# A nanobody against a Thalassospira phage tail assembly protein

The target is a phage tail assembly protein from Thalassospira, or possibly one domain of it: MKPITAKLKTPIEAHGEKVSELTLNEPDLGGLDGVDLTVSMEGTIKINLGDLHKIIASMAGIPPSAAKQIKISDLKNIAPAVMDFLGEFLPTGAS

The starting nanobody, numbered sequentially along its chain: QVQLQESGGGLVQPGGSLRLSCAASGSSISDYDVGWYRQPPGKQREWVATIIGERFKIYADSVKGRFAISRDNAKNTVYLQMNDLKPEDTAVYYCNAENDDSNSWGQGTQVTVSS

Backbone model:
Amino acid sequence: MKPITAKLKTPIEAHGEKVSELTLNEPDLGGLDGVDLTVSMEGTIKINLGDLHKIIASMAGIPPSAAKQIKISDLKNIAPAVMDFLGEFLPTGAS
Amino acid sequence: QVQLQESGGGLVQPGGSLRLSCAASGSSISDYDVGWYRQPPGKQREWVATIIGERFKIYADSVKGRFAISRDNAKNTVYLQMNDLKPEDTAVYYCNAENDDSNSWGQGTQVTVSS
């Protein structure tokens, strides 16, 4: 997975600094711990916000408390990176 | 400019189900990210669920496993299936369509969950 940059319209505070842009990388194993999500055969993703925050925190290298500051309106800029990562878990159904 | 009309609200007993509809006109709903919000009596409006594009569905933790958002582009409509309803789900439910150019709200539909 290549890093994906996501700009935030509403800056968040991470590590005592304002952050208006996230670099989203492949999450570590801790970022997946306890995450509950559904991925359909068509690639439809269903996830609760609390679990999405864990994934984003791991991908961006920020604390979960910082990820919780992200506005719903900013999720559209983050969703492509999350979908690209989760697409690695989809069945290869070419046939 | 998209125009939105919610429907499907009503009175239901705890444990019951309702399906809300958000019918769009004036533009294709497929051009928008669509969210459902609710305003409980005497409280601020709160976010419930969002569908981004066609395949990314995000839910508030309070409705985990009970609500399902879906899109039907042929009917230009977004739905919220609400199952296992609880008294705290009582609210006016609004749909919202947003893209880079615009942000539109429906007028709301009342959902009342009462014994």

Every structure and binding outcome here is a computed prediction, and nothing has been measured.

## CDR2 along the target's strand

In the binder's CDR2, R55 rests against target G43 and T44, and K57 against target T44 and K46. Both also make backbone hydrogen bonds to this target strand. How would R55N with K57S change engagement? Predicted engagement is about the same, so the starting design stays. N55 loses G43, while S57 trades its packing for another hydrogen bond to the backbone of target I45. The backbone pairing survives, which probably explains the tolerance.

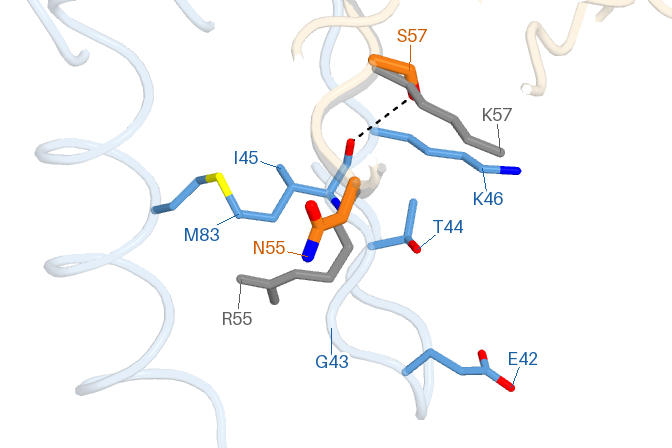
R55N and K57S near target G43 through K46, with old side chains gray, new ones orange and target residues blue. Dashes in these pictures mark polar contacts in a single prediction; the text counts only contacts that most of the models share.

Next door, binder I58 sits among target leucines L49, L52 and L75. If the binder carried I58Y, would binding get stronger? No, it is predicted to weaken greatly, and no reliable pose emerges. A large ring with a polar tip probably fits poorly among these greasy side chains.

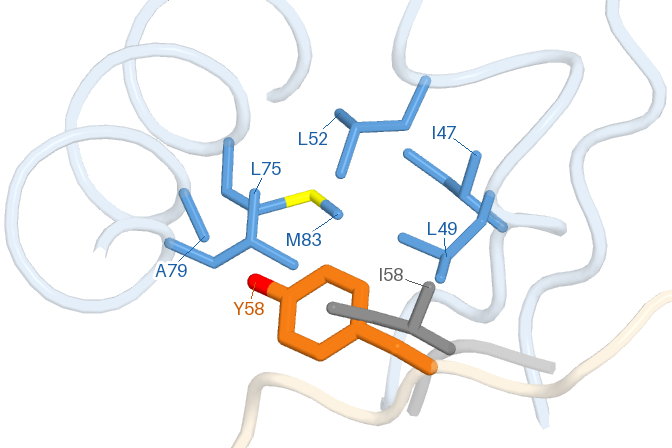
I58Y with target L49, L52 and L75.

Take those two sites together, R55 on target G43 and T44, and I58 among the leucines. Does R55K with I58V make the association less stable? No, it is predicted to become more stable, and both mutations enter the best design so far. K55 adds a hydrogen bond to the backbone of target E42, V58 keeps L49 and L52 but releases L75, and binder Y59 gains a backbone hydrogen bond to target N48. The strands may sit together better, though we cannot credit either mutation alone.

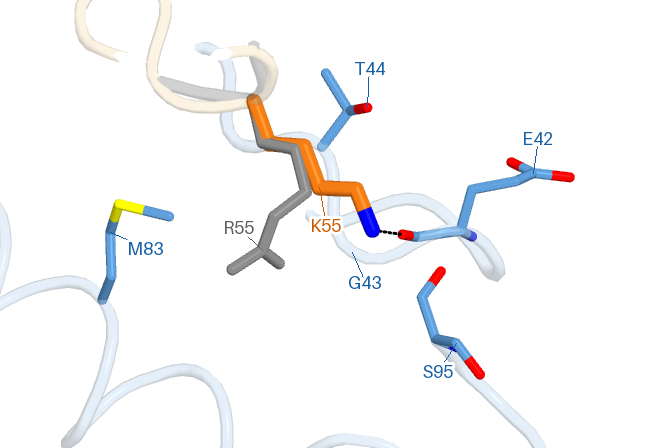
R55K with target E42, G43 and T44.

## Around target K76

In CDR1, binder D33 only grazes target K76. How would D33E change engagement? It weakens predicted engagement sharply, leaving no dependable pose. The charge is unchanged and the side chain just one carbon longer, so that faint contact does not explain the loss.

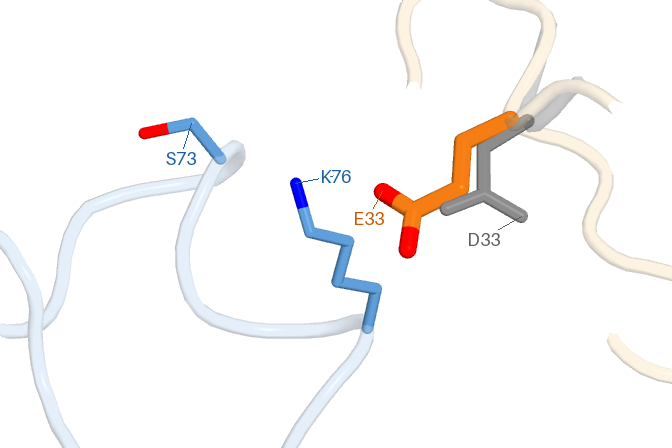
D33E laid onto the earlier design's pose, with target S73 and K76.

Binder I52, in CDR2, lies against target L75, K76 and A79. Would binding get stronger with I52A? No, modelled binding becomes far weaker, and the binder cannot be placed with confidence. Alanine is probably too short to cover this patch of helix, giving up the nonpolar burial that isoleucine provides.

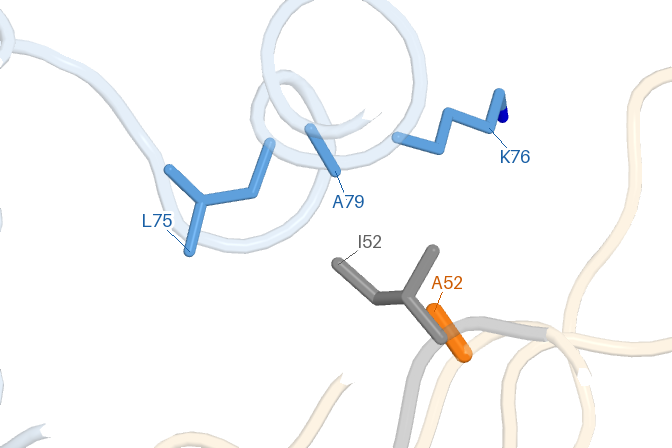
I52A laid onto the earlier design's pose, with target L75, K76 and A79.

From CDR3, binder D100 forms a salt bridge with target K76. Does D100R make the association less stable? Yes, much less stable in the prediction. The binder adopts a different pose, in which R100 has no lasting contact with the target. Reversing the charge likely turns attraction to the lysine into repulsion.

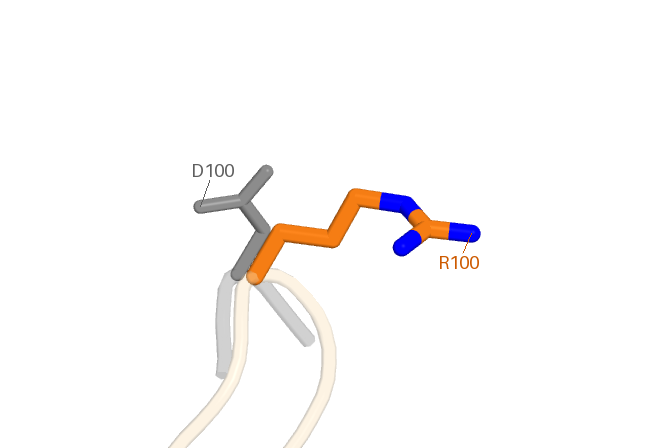
D100R, with the old binder laid onto the new pose and no target residue close enough to draw.

## Where strand meets helices

Binder F56 nestles among target I45, L52, A79, V82 and M83, while its neighbor K57 lies across target T44 and K46. How would F56W with K57Y change engagement? Predicted engagement weakens. W56 reaches additionally to target I47 and L86, and Y57 keeps the lysine's contacts. But binder K55 loses its packing on G43 and T44, and binder Y59 its backbone bond to N48. The extra bulk may fill the pocket at the expense of the fit along the strand.

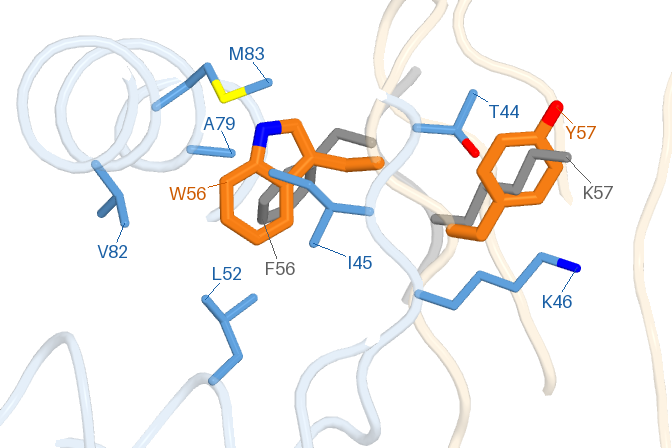
F56W and K57Y with target T44, I45, K46, L52, A79, V82 and M83.

Binder Y59 leans on target K46, and its backbone bonds to target I47, N48 and L49. If the binder carried Y59V, would binding get stronger? Yes, it is predicted to, and V59 joins the best design so far. Valine keeps the bonds to I47 and L49, leaves K46 and packs against N48. Binder positions 59 and 60 lose their backbone bonds to N48, but framework K64 gains packing on target D36 and a salt bridge with target D51. A smaller, strand-favoring residue may let the neighboring framework settle against the target.

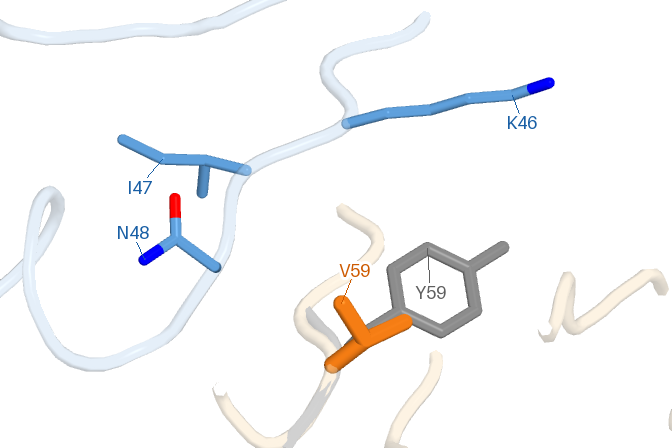
Y59V with target K46, I47 and N48.

Now binder V59 rests on target N48, while K55 touches target G43 and T44 and bonds to the backbone of E42. Does K55V with V59Y make the association less stable? Yes, computed stability falls. V55 loses E42 and G43. The restored tyrosine regains K46, and the backbone bonds to N48 return, but binder D61 loses hydrogen bonds to target N48 and L49, and K64 its packing on D36. This fits the previous step's preference for valine at 59, though position 55 may share the cost.

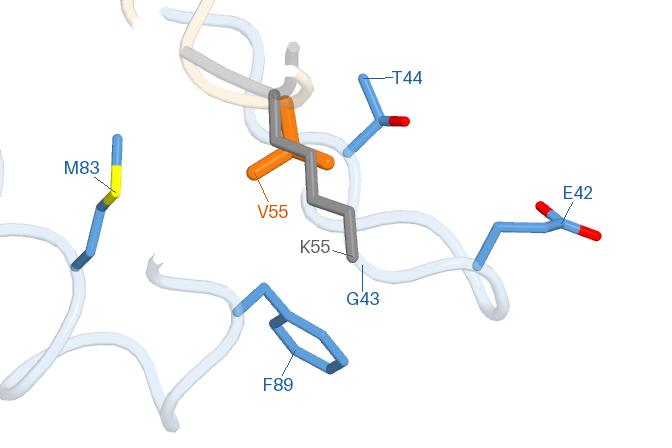
K55V with target E42, G43, T44 and M83.

Binder K57 lies on target T44 and K46, close to the latter's like charge, and E98 in CDR3 just brushes target K9 and S73. How would K57W with E98Q change engagement? The prediction is a large weakening. Yet W57 keeps the packing and backbone bonds, and Q98 still skims S73, losing only K9. Removing an acid near that lysine may matter, as may tryptophan's bulk, but the contacts do not account for so large a drop.

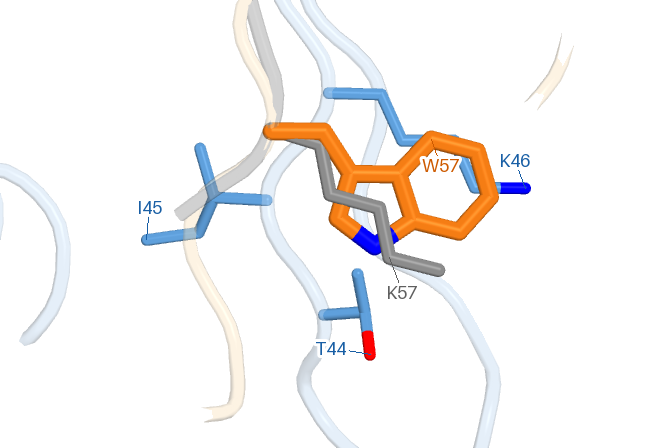
K57W with target T44, I45 and K46.

Binder E54 has no persistent target contact, while K55 beside it reaches target E42, G43 and T44. Would E54P with K55R make binding stronger? No, it is expected to weaken instead. P54 scarcely meets T44, and R55 adds packing on target M83 but lacks the hydrogen bond to E42. Either that loss or proline's constraint on the loop could be responsible.

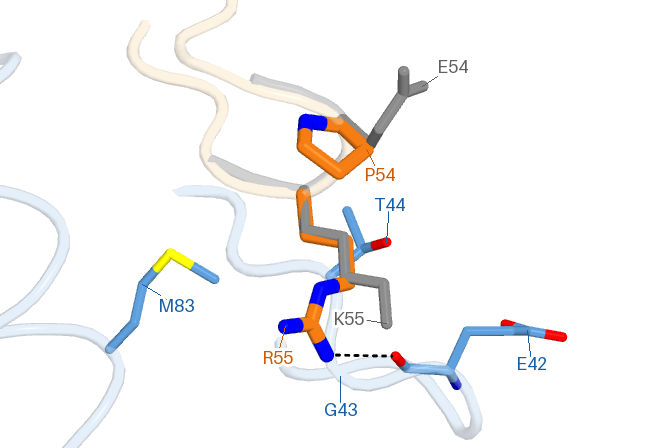
E54P and K55R with target E42, G43, T44 and M83.

## The helical face

Return to binder I52, on target L75, K76 and A79, and binder D100, paired with K76. Does I52Y with D100L make the association less stable? Yes, predicted stability drops steeply, and no trustworthy pose remains. Tyrosine may crowd the helix, and leucine cannot form a salt bridge. Either could be enough.

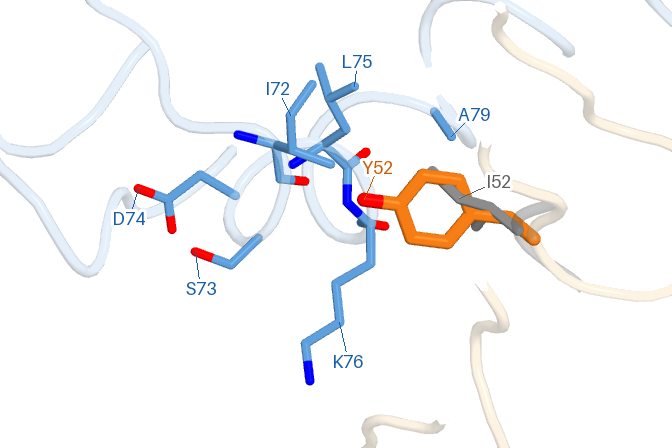
I52Y laid onto the earlier design's pose, with target L75, K76 and A79.

Binder F56 occupies the nonpolar pocket between target I45 and the helices, and D100 supplies the acid for target K76. How would F56Y with D100S change engagement? Modelled engagement is far weaker, with no convincing placement of the binder. The pair plausibly buries a hydroxyl in a greasy site while removing a charge partner, and this step cannot separate the two effects.

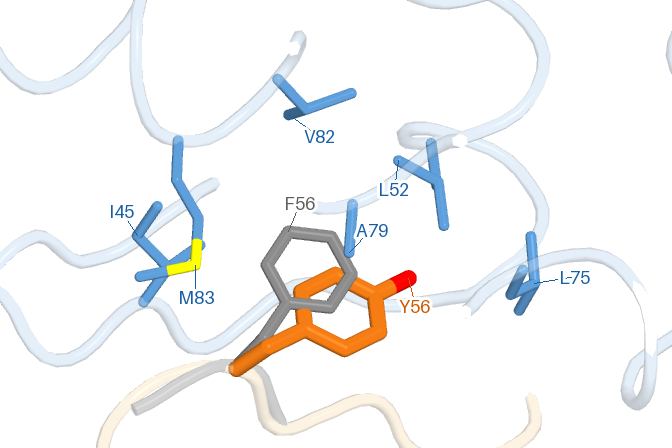
F56Y laid onto the earlier design's pose, with target I45, L52, A79, V82 and M83.

Consider binder F56 alone, surrounded by target I45, L52, A79, V82 and M83. If the binder carried F56K, would binding get stronger? No, it is predicted to weaken drastically, and the pose becomes uncertain. None of those side chains can compensate a buried positive charge, so the pocket seems to need a nonpolar occupant.

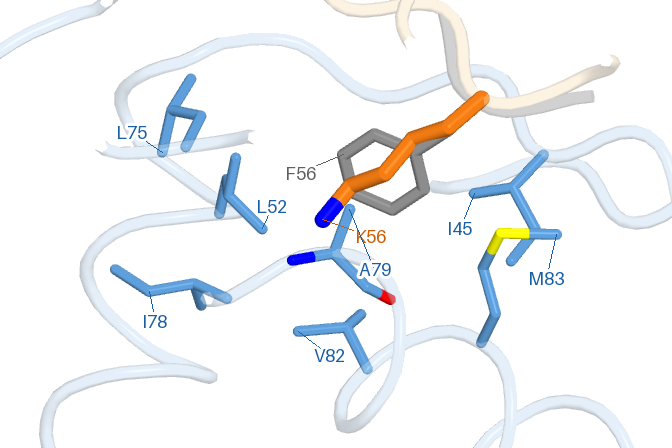
F56K laid onto the earlier design's pose, with target I45, L52, A79, V82 and M83.

Binder V58 fits against target L49 and L52, and N99 in CDR3 lightly touches target K76. Does V58W with N99Y make the association less stable? Yes, far less stable by prediction, with no settled pose. As with tyrosine earlier, a large ring at 58 probably lacks room, although N99Y may contribute.

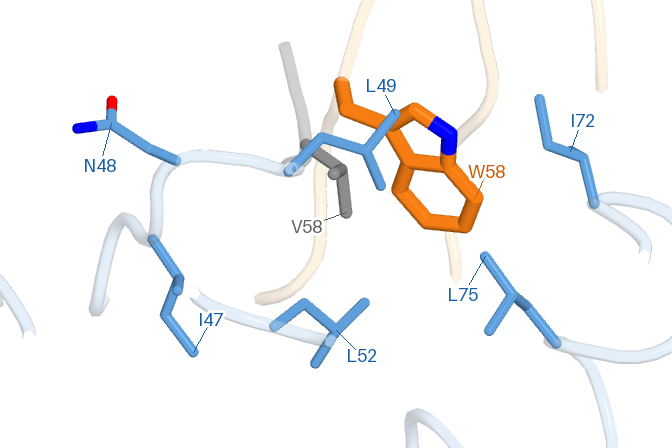
V58W with target I47, L49, L52 and L75.

Binder D33 is at the fringe of target K76, and F56 is in its pocket by target I45, V82 and M83. How would D33Y with F56H change engagement? Computed engagement weakens severely, and no credible pose is found. Histidine is smaller and more polar than phenylalanine, so it probably suits the pocket poorly. The part played by Y33 is unknown.

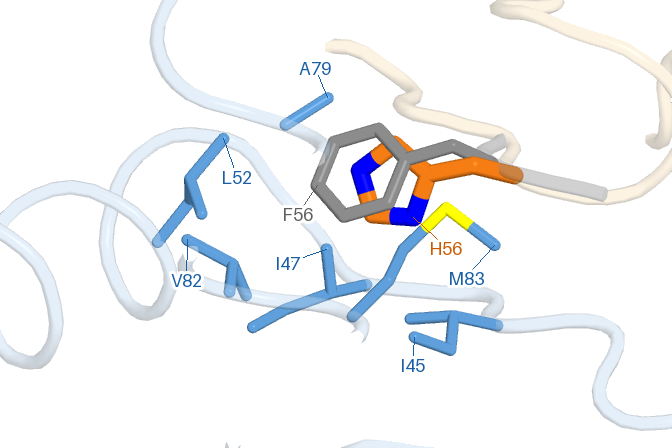
F56H laid onto the earlier design's pose, with target I45, L52, A79, V82 and M83.

## The rim of the interface

Binder D33 makes only glancing contact with target K76, and K57 lies across target T44 and the like-charged K46. Would binding get stronger with D33M and K57L? Yes, the prediction is stronger, and both pass into the best design so far. M33 packs against target S73 and K76, while L57 keeps the packing and backbone bonds without the positive charge. Added burial and relieved repulsion are both plausible reasons, and neither mutation is tested alone.

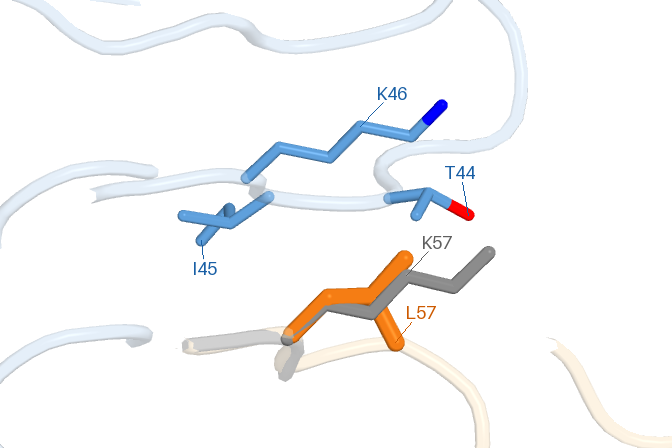
K57L with target T44, I45 and K46.

Binder S102, in CDR3, makes no sustained contact with the target. Does S102E make the association less stable? No, predicted stability is about the same, and serine stays. E102 finds no partner either, presumably because the position lies outside the interface.

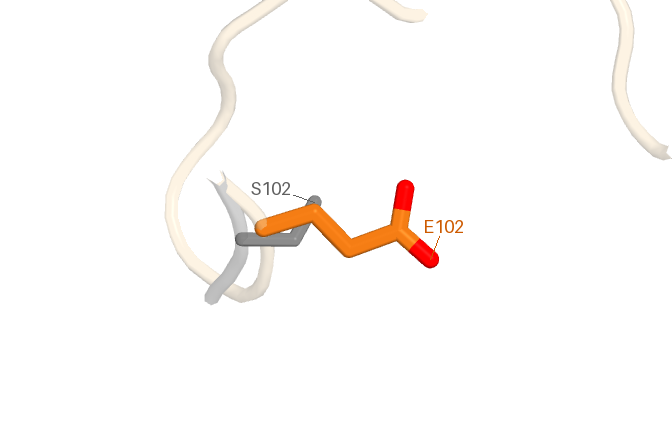
S102E, with no target residue close enough to draw.

## What the target wants

The best design overall carries D33M, R55K, K57L, I58V and Y59V. It is predicted to bind far better than the start, with a confidently modelled interface.

Its sequence is: QVQLQESGGGLVQPGGSLRLSCAASGSSISDYMVGWYRQPPGKQREWVATIIGEKFLVVADSVKGRFAISRDNAKNTVYLQMNDLKPEDTAVYYCNAENDDSNSWGQGTQVTVSS

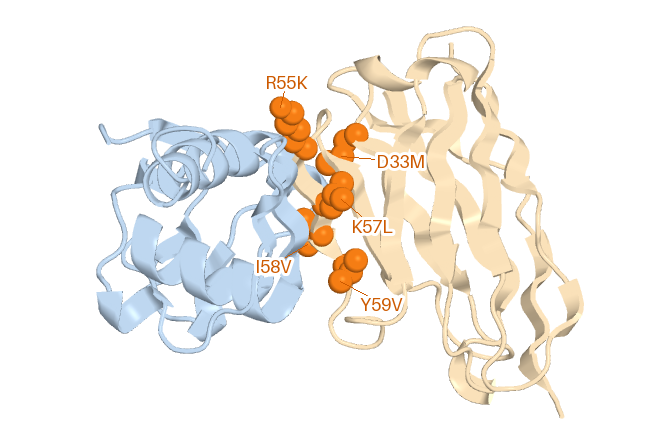
The final complex, with the target pale blue, the binder pale orange and side chains that differ from the start as orange spheres.

The predictions favor a CDR2 that pairs backbone to backbone with target I45, I47 and L49, through binder positions 55, 57 and 59. Valine is preferred to tyrosine at 59. Lysine at 55, reaching target E42, and leucine at 57, lying over target K46, each belong to a favorable pair of mutations.

Against the helices, they favor closely sized nonpolar side chains on the binder: isoleucine at 52, phenylalanine at 56, and valine or isoleucine at 58, with framework W47 covering target L49 and I72. Around this core, binder D100 pairs with target K76, and M33 packs against that same lysine. In the final model, binder E98 also pairs with target K9, K64 with target D36 and D51, and D61 hydrogen-bonds to target N48 through G50.

They disfavor alanine at binder position 52, glutamate at 33, large rings at 58, charge in the pocket around 56 and a positive charge at 100. Polar rings at 56 and neutral residues at 100 also look unfavorable, though they appear only alongside other mutations. Extra contacts alone do not promise stronger predicted binding, especially when they come at the expense of the fit along the strand.